The target is an Arf-GAP domain-containing protein from Filibacter tadaridae: MVPISIEAFVNKHCKNNPGENPNQLRKNLKQVVKDKKNGETCHNCGQEIWAIGSAVAYQGCFSCLTGEADSSGDYEISEVCWS

The starting design is a 94-residue minibinder: EILFKEKFTEGGYTILREVIKKDGKIYTYLEIKDKNGNLLYEILYDKDENKAYIKDYKTNKSYQLPEQLQILLILANQFDHRAYSKLIRRLEKQ

Structure prediction before any mutation:
Amino acid sequence: MVPISIEAFVNKHCKNNPGENPNQLRKNLKQVVKDKKNGETCHNCGQEIWAIGSAVAYQGCFSCLTGEADSSGDYEISEVCWS
Amino acid sequence: EILFKEKFTEGGYTILREVIKKDGKIYTYLEIKDKNGNLLYEILYDKDENKAYIKDYKTNKSYQLPEQLQILLILANQFDHRAYSKLIRRLEKQ
Repeated sequence: MVPISIEAFVNKHCKNNPGENPNQLRKNLKQVVKDKKNGETCHNCGQEIWAIGSAVAYQGCFSCLTGEADSSGDYEISEVCWS
Repeated sequence: EILFKEKFTEGGYTILREVIKKDGKIYTYLEIKDKNGNLLYEILYDKDENKAYIKDYKTNKSYQLPEQLQILLILANQFDHRAYSKLIRRLEKQ
């Protein structure tokens, strides 16, 4: 996965989605990052959390949230993106 | 009222995306055409409801997007247009 900071992600999102609340998105991302650091896992299969997807849906891994196996080009929050 | 509009090509598909404010609510509208200009899909994402609805012109069916497809749509709408290719591939397999 490709690392991105919370602030960079929020800024890019809000540029393309006028009317969105950046503070709420930031809060959601920080909470999921905290949960991932604390060892929480996907509610469906127990694999590693994908923080970006979990912040907008449910606490899940990339494959459960998207149905896609290949995440190599997809973004993850840099604080929890180790590759 | 159209707040944001873009048109682009991804994976050989032509995509028109509009962020619309109507009656105080925010929607995202998508029109997806193939390389020959044939209309394949129209999608309306209702942000307040957090649900997406699709018209499939190949089958003439309308339905609510399953959660995995909606998540791909949300990801693509954020800024990563490559996710549109993943979404469309999944729609083509139905």

At the centre of the site, the binder's first helix lies across a largely hydrophobic surface formed by target Trp50, Val56, Ala57, Leu65 and Thr66, and the following loop sets binder Phe79 among target Phe9, Lys12 and Tyr75. On one flank, the binder's strands meet the target segment from Asn16 to Glu20. On the other, basic residues of its second helix face target Glu68 and Asp74. All structures and binding outcomes here are computer predictions, not measurements. Each variant edits the best binder so far, called the template, and is compared with it.

Arg17His/Ile71Phe weakens the modelled interaction. On the second strand, arginine hydrogen-bonds to target Asn17 and the Asn16 backbone, whereas histidine only grazes Asn16. In the first helix, phenylalanine spreads beyond target Ala57 and Leu65 to Trp50, Gly53, Val56 and Thr66, but binder Ile74 loses target Val56. Either the missing bonds or crowding by the ring could be responsible.

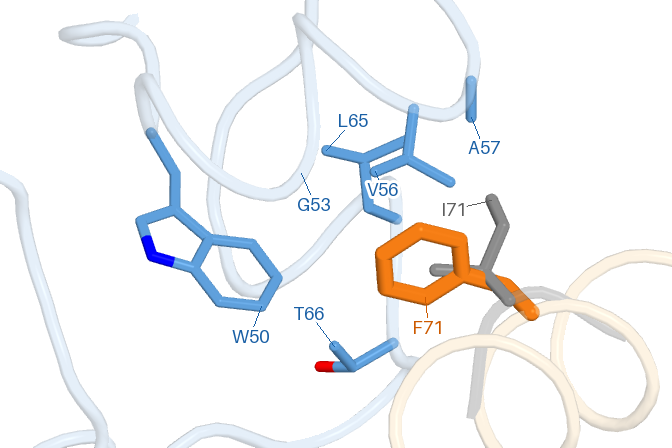
Ile71Phe, with the old side chain gray, the new one orange and target residues, including Trp50, Val56 and Leu65, blue. Each close-up shows one of several predicted models, with close polar atoms joined by dashes; the discussion ignores those that don't recur across predictions.

Val19Pro/Lys47Ser leaves the modelled interaction about the same. Proline gives up valine's faint contact with target Asn16 and Pro18, and serine removes a loop's salt bridge to target Glu20. These flanking contacts appear dispensable, as exposed salt bridges often are.

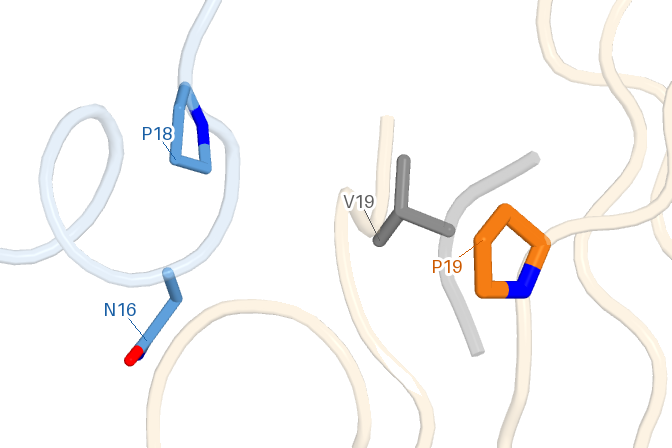
Val19Pro beside target Asn16 and Pro18.

With Arg17Ser/Leu72Thr, the modelled interaction becomes much weaker. The binder can no longer be placed reliably, so its new contacts are unknown. Serine is probably too short for arginine's bonds to target Asn16 and Asn17, and threonine offers target Thr66 less hydrophobic surface than leucine.

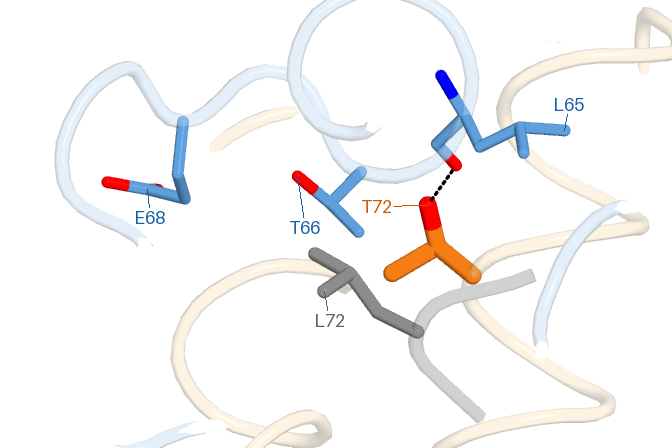
Leu72Thr with target Leu65, Thr66 and Glu68.

Glu67Tyr/Gln68His, in the first helix, gives a weaker modelled interaction. Tyrosine rests against target Tyr58, as glutamate does. Histidine only brushes target Leu65, whereas glutamine lies against Leu65 and Thr66 and hydrogen-bonds to the Cys64 backbone. This loss is the likelier cause, although the edits are not separated.

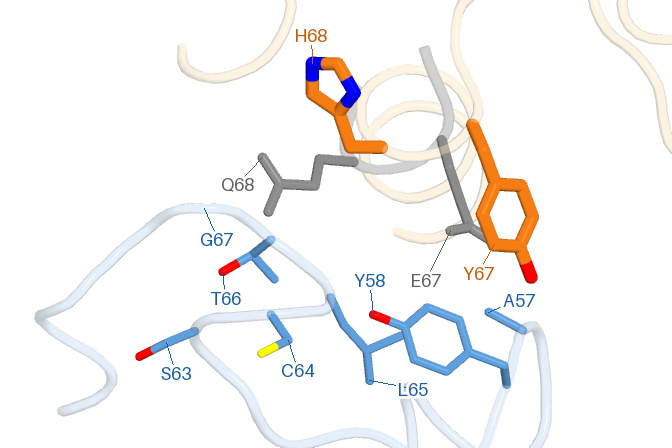
Glu67Tyr/Gln68His near target Tyr58, Cys64, Leu65 and Thr66.

The single edit Arg90Tyr weakens the predicted interaction. From the second helix, arginine forms a salt bridge with target Glu68 and a hydrogen bond to the Thr66 backbone. Tyrosine finds no lasting partner, suggesting that this acidic flank favors a long, positively charged side chain.

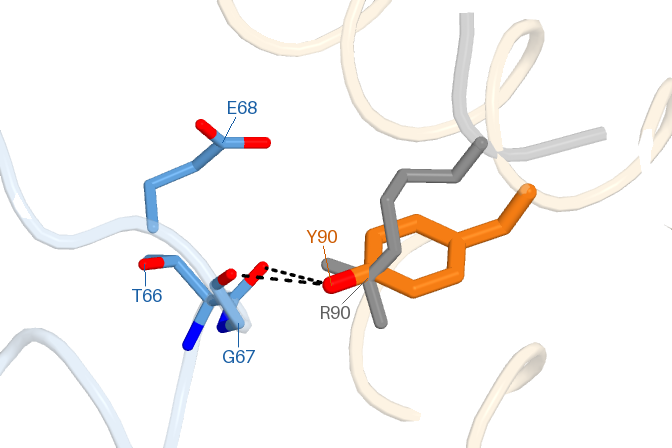
Arg90Tyr with target Thr66, Gly67 and Glu68.

Under Ile71Ala, the modelled interaction gets weaker. Isoleucine sits against target Ala57 and Leu65, which alanine's methyl group scarcely reaches. Binder Leu75 and Gln78 gain contact with target Val56, but this apparently cannot replace the hydrophobic bulk removed.

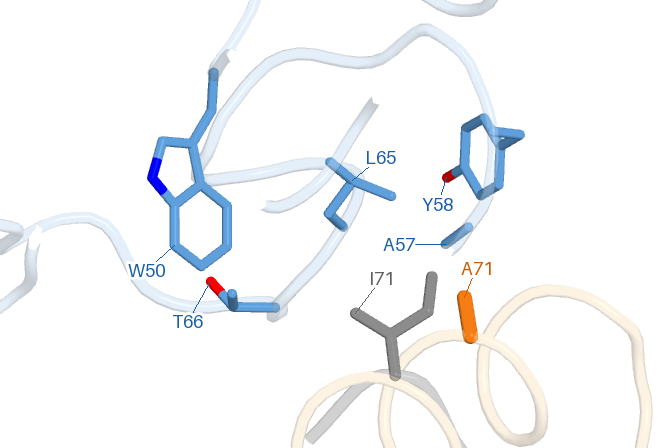
Ile71Ala among target Ala57, Tyr58 and Leu65.

Leu75Pro weakens the modelled interaction sharply. Leucine lies against target Trp50, while the variant has no dependable bound arrangement. Proline lacks the backbone amide hydrogen needed within a helix, so it may distort the first helix as well as remove that packing.

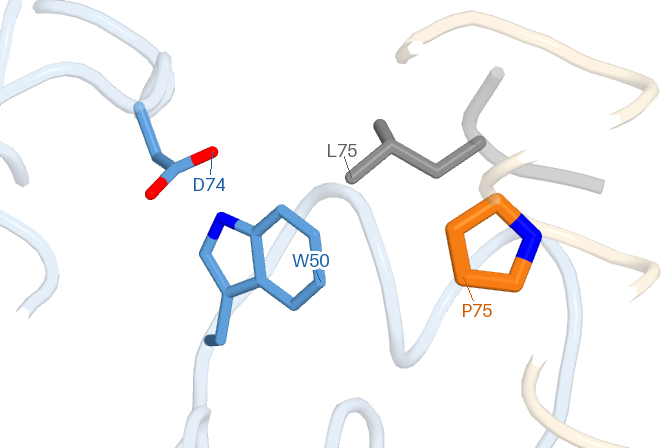
Leu75Pro with target Trp50 and Asp74.

After Leu3Pro/Arg82Lys, the modelled interaction is essentially unchanged. The first strand loses leucine's contact with target Pro18, and lysine does not keep arginine's bond to the target Gly73 backbone. Both contacts may be minor, or a new bond from binder Lys86 to the target Asp70 backbone may compensate. The starting design remains the template.

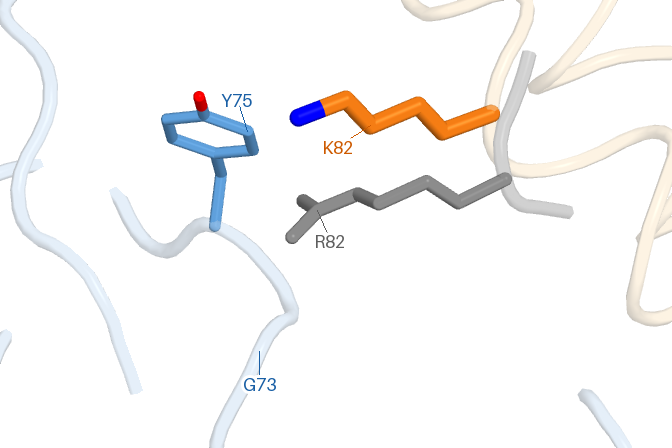
Arg82Lys near target Gly73 and Tyr75.

Ile26Val/Ala83Gln strengthens the modelled interaction. Neither original residue consistently contacts the target. Valine, on the third strand, just grazes target Pro18, while glutamine reaches from the second helix to hydrogen-bond with target Asp74. An added donor on the acidic flank is the more plausible explanation, though it is not tested alone. Both edits enter the template.

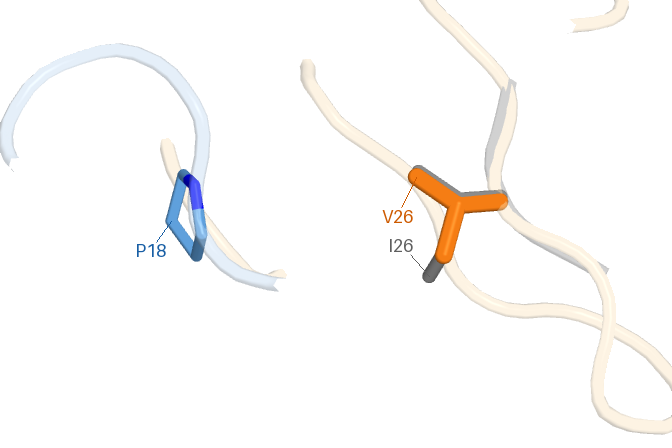
Ile26Val beside target Pro18.

The modelled interaction weakens with Val19Asp/Gln68Met. In the new template, valine rests on target Pro18; aspartate abandons that nonpolar contact and only skims Asn17, and binder Leu3 also loses target Pro18. Methionine fits more closely than glutamine against target Thr66 and Gly67. Since proline was tolerated at position 19, the added charge may matter more than the loss of valine, though methionine could also contribute.

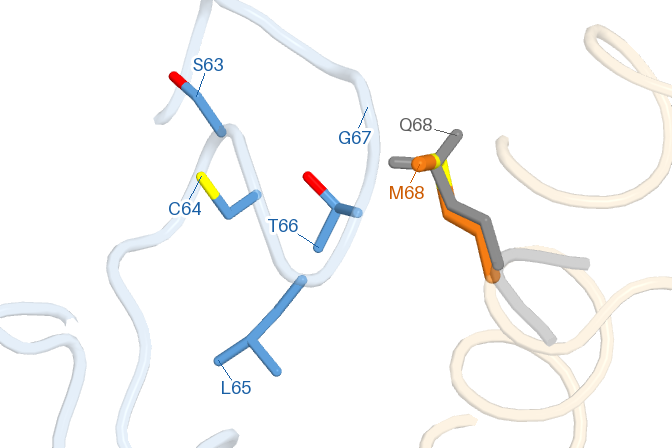
Gln68Met along target Ser63 to Gly67.

Leu3Trp/Arg90Leu makes the predicted interaction weaker. Tryptophan covers target Pro18 as leucine does, gaining no partner for its size. Leucine at position 90 forfeits the salt bridge to target Glu68 and a bond to the Gly67 backbone. The earlier Arg90Tyr result points to this as the probable cost.

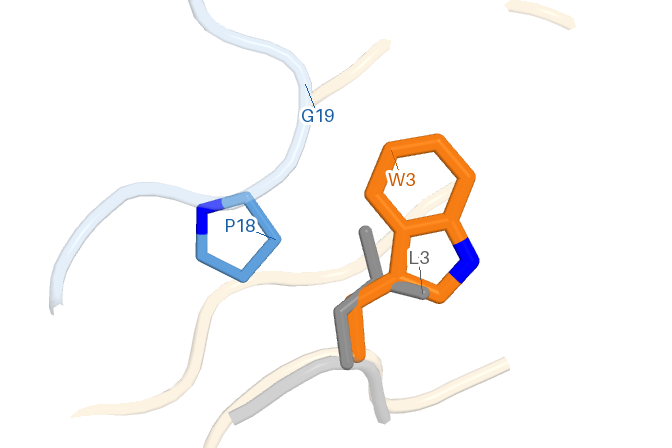
Leu3Trp with target Pro18 and Gly19.

With Phe79Asn, the modelled interaction is weaker. The loop's aromatic ring nestles among target Ile4, Phe9, Lys12 and Tyr75, whereas asparagine contacts Asn16 instead. A small polar amide seems unable to fill this largely nonpolar pocket.

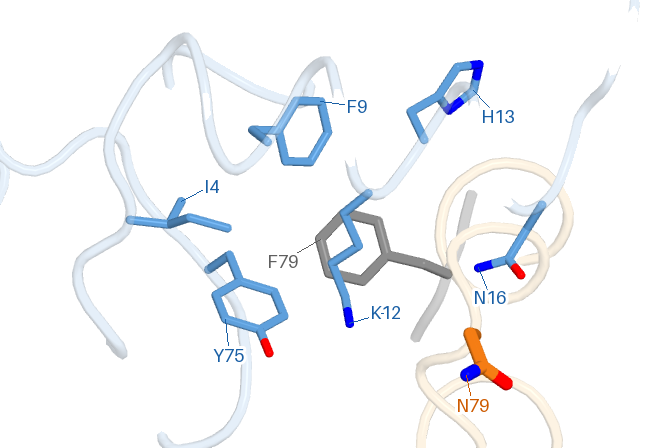
Phe79Asn among target Ile4, Phe9, Lys12, Asn16 and Tyr75.

With Phe4Leu, the modelled interaction is stronger. Both side chains reach target Asn16 and Pro18 from the first strand, but binder Arg17 and the binder Asn77 backbone now gain hydrogen bonds to target Asn16. Binder Asp80 also no longer lies close to the like charge of target Asp74. The smaller residue may let its neighbours settle more favorably, and it is carried forward.

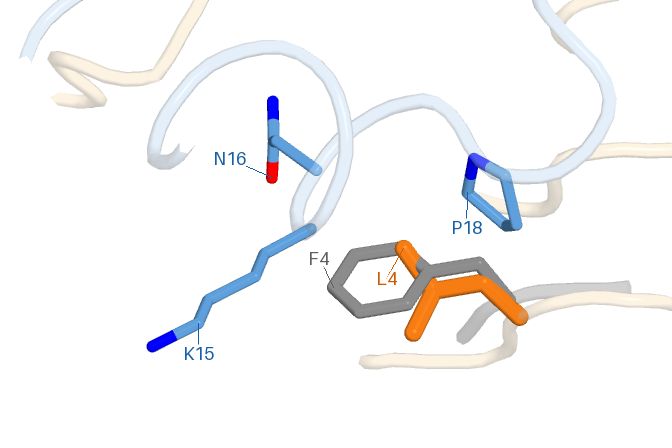
Phe4Leu beside target Lys15, Asn16 and Pro18.

Phe79Asn, repeated on this template, leaves the modelled interaction much weaker. The pocket is again vacated, and asparagine now hardly reaches target Asn16. The newly gained bonds from binder Arg17 and Asn77 to that residue also vanish, suggesting that the ring helps hold the adjacent polar network in place.

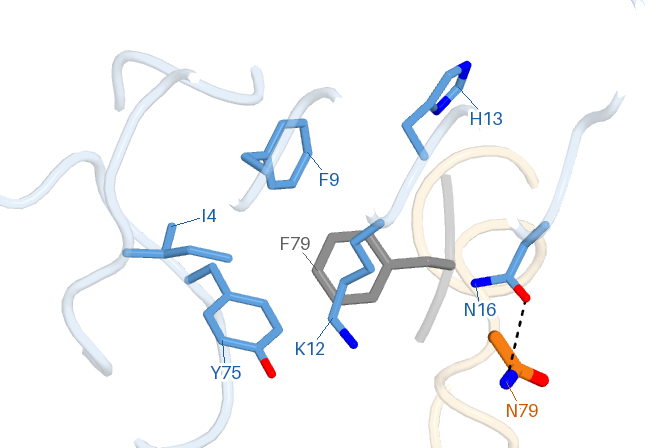
Phe79Asn with target Phe9, Lys12, His13, Asn16 and Tyr75.

Glu1Gly/Leu75Ile yields a stronger modelled interaction. Position 1 has no persistent target contact before or after. Isoleucine keeps leucine's contact with target Trp50 and adds Gly53 and Leu65, while binder Gln78 gains a bond to the target Ile52 backbone. Its different branching probably fits the central surface better, although an effect of glycine cannot be excluded. The template takes both edits.

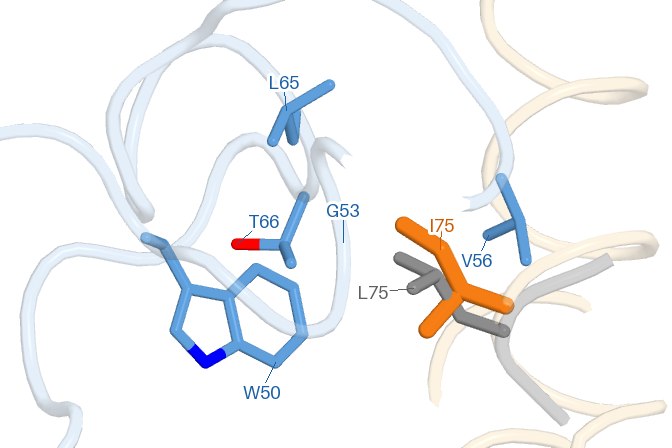
Leu75Ile among target Trp50, Gly53 and Leu65.

Val19Leu/Ile71Glu greatly weakens the modelled interaction. No reliable complex emerges, so any explanation rests on the template, where valine meets target Pro18 and isoleucine meets target Ala57, Tyr58 and Leu65. Leucine preserves nonpolar character, making the burial of glutamate's charge the more likely problem.

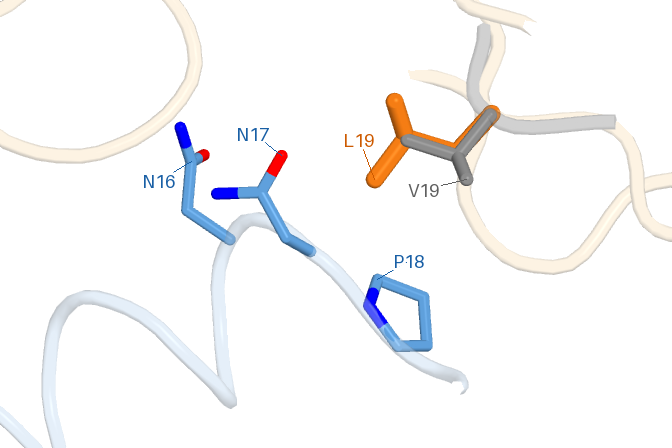
Val19Leu, laid onto the template's pose, near target Asn16, Asn17 and Pro18.

For Leu72Ile/Lys86His, the predicted interaction is much weaker. Isoleucine still contacts target Thr66. Histidine stays against target Glu68 but replaces lysine's salt bridge to Asp74 with a hydrogen bond. Elsewhere, binder Ile71 loses target Leu65. Removing positive charge may matter, but these modest contact changes do not fully explain so large a drop.

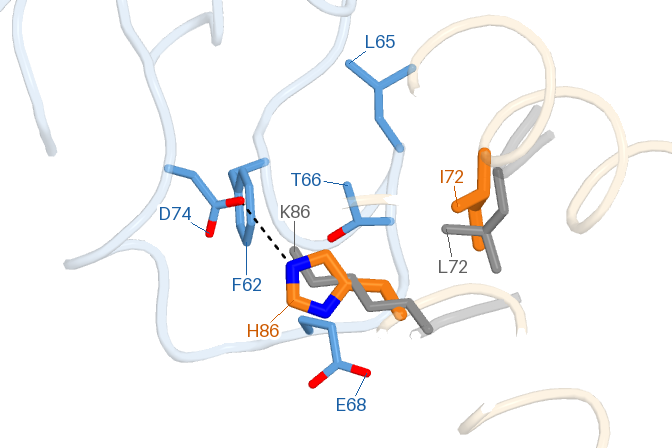
Leu72Ile/Lys86His with target Leu65, Thr66, Glu68 and Asp74.

Leu72Ala/Arg82Asn weakens the modelled interaction. Alanine loses leucine's packing against target Thr66 and only brushes Leu65, while asparagine exchanges a bond to the target Gly73 backbone for one to Asp74. Binder Arg90 also loses its links to target Gly67 and Glu68, so the cost may be partly indirect.

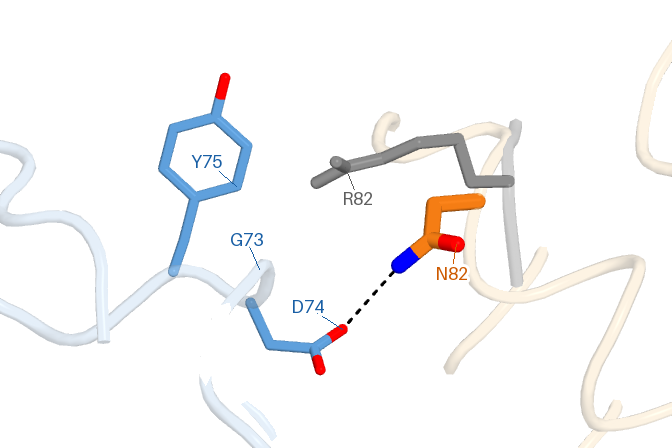
Arg82Asn near target Gly73, Asp74 and Tyr75.

The modelled interaction becomes far weaker with Leu3His/Asp80Glu. Histidine retains little contact with target Pro18. Glutamate leaves aspartate's place against target Tyr75, near Asp74, and merely grazes Asn16, to which binder Arg17 and Asn77 lose hydrogen bonds. Because position 3 earlier tolerated proline, disturbance of the loop is the likelier cause.

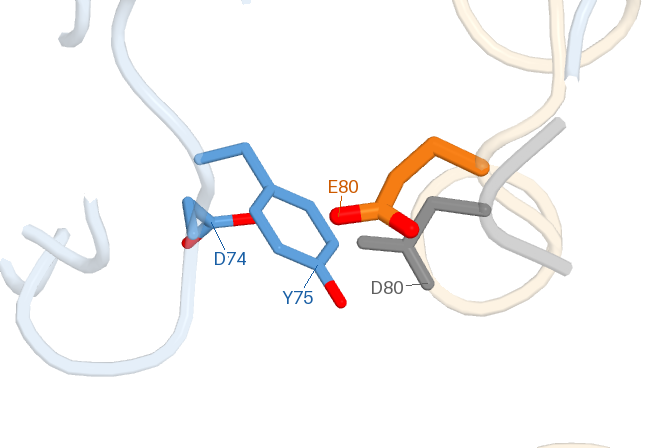
Asp80Glu beside target Asp74 and Tyr75.

The best design overall carries Glu1Gly/Phe4Leu/Ile26Val/Leu75Ile/Ala83Gln. Its interface is confidently predicted, and its modelled interaction is much stronger than that of the starting design.

Its sequence is: GILLKEKFTEGGYTILREVIKKDGKVYTYLEIKDKNGNLLYEILYDKDENKAYIKDYKTNKSYQLPEQLQILLIIANQFDHRQYSKLIRRLEKQ

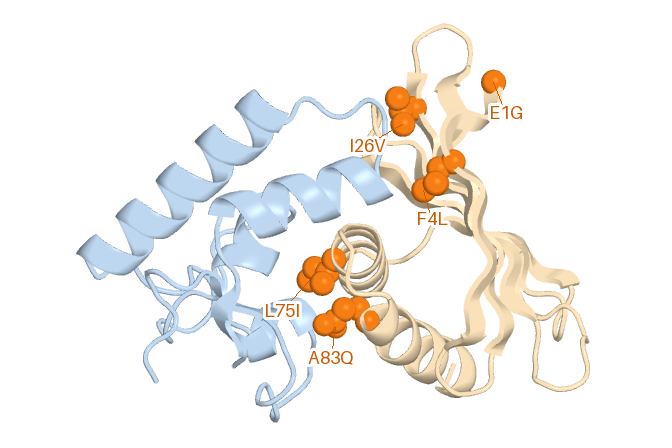
The final complex, with the target pale blue, the binder pale orange and side chains that differ from the start as orange spheres.

Against this target, the predictions favor a helix with closely fitting aliphatic side chains: binder Ile71 on target Ala57, Tyr58 and Leu65, binder Ile75 on target Trp50, Gly53 and Leu65, and binder Leu72 on target Thr66. Beside it, they favor a large hydrophobic ring, binder Phe79, in the pocket around target Phe9 and Tyr75. Target Asn16 and Asn17 are served by hydrogen bonds from binder Arg17 and the backbone of binder Asn77 and Gln78, with leucine preferred to phenylalanine at binder position 4. Target Glu68 and Asp74 are best met by positive charges and donors, here binder Arg90, Lys86 and Gln83.

The predictions disfavor alanine at binder position 71, proline at 75, asparagine at 79 and uncharged replacements at 90. Less certainly, because the evidence comes from paired edits, they also argue against a charge or an aromatic ring at 71 and against replacing binder Arg17, Gln68, Leu72, Asp80 or Lys86. Binder positions 3, 19, 47 and 82 each tolerate a substitution that removes their contacts, and appear to carry less of the interface.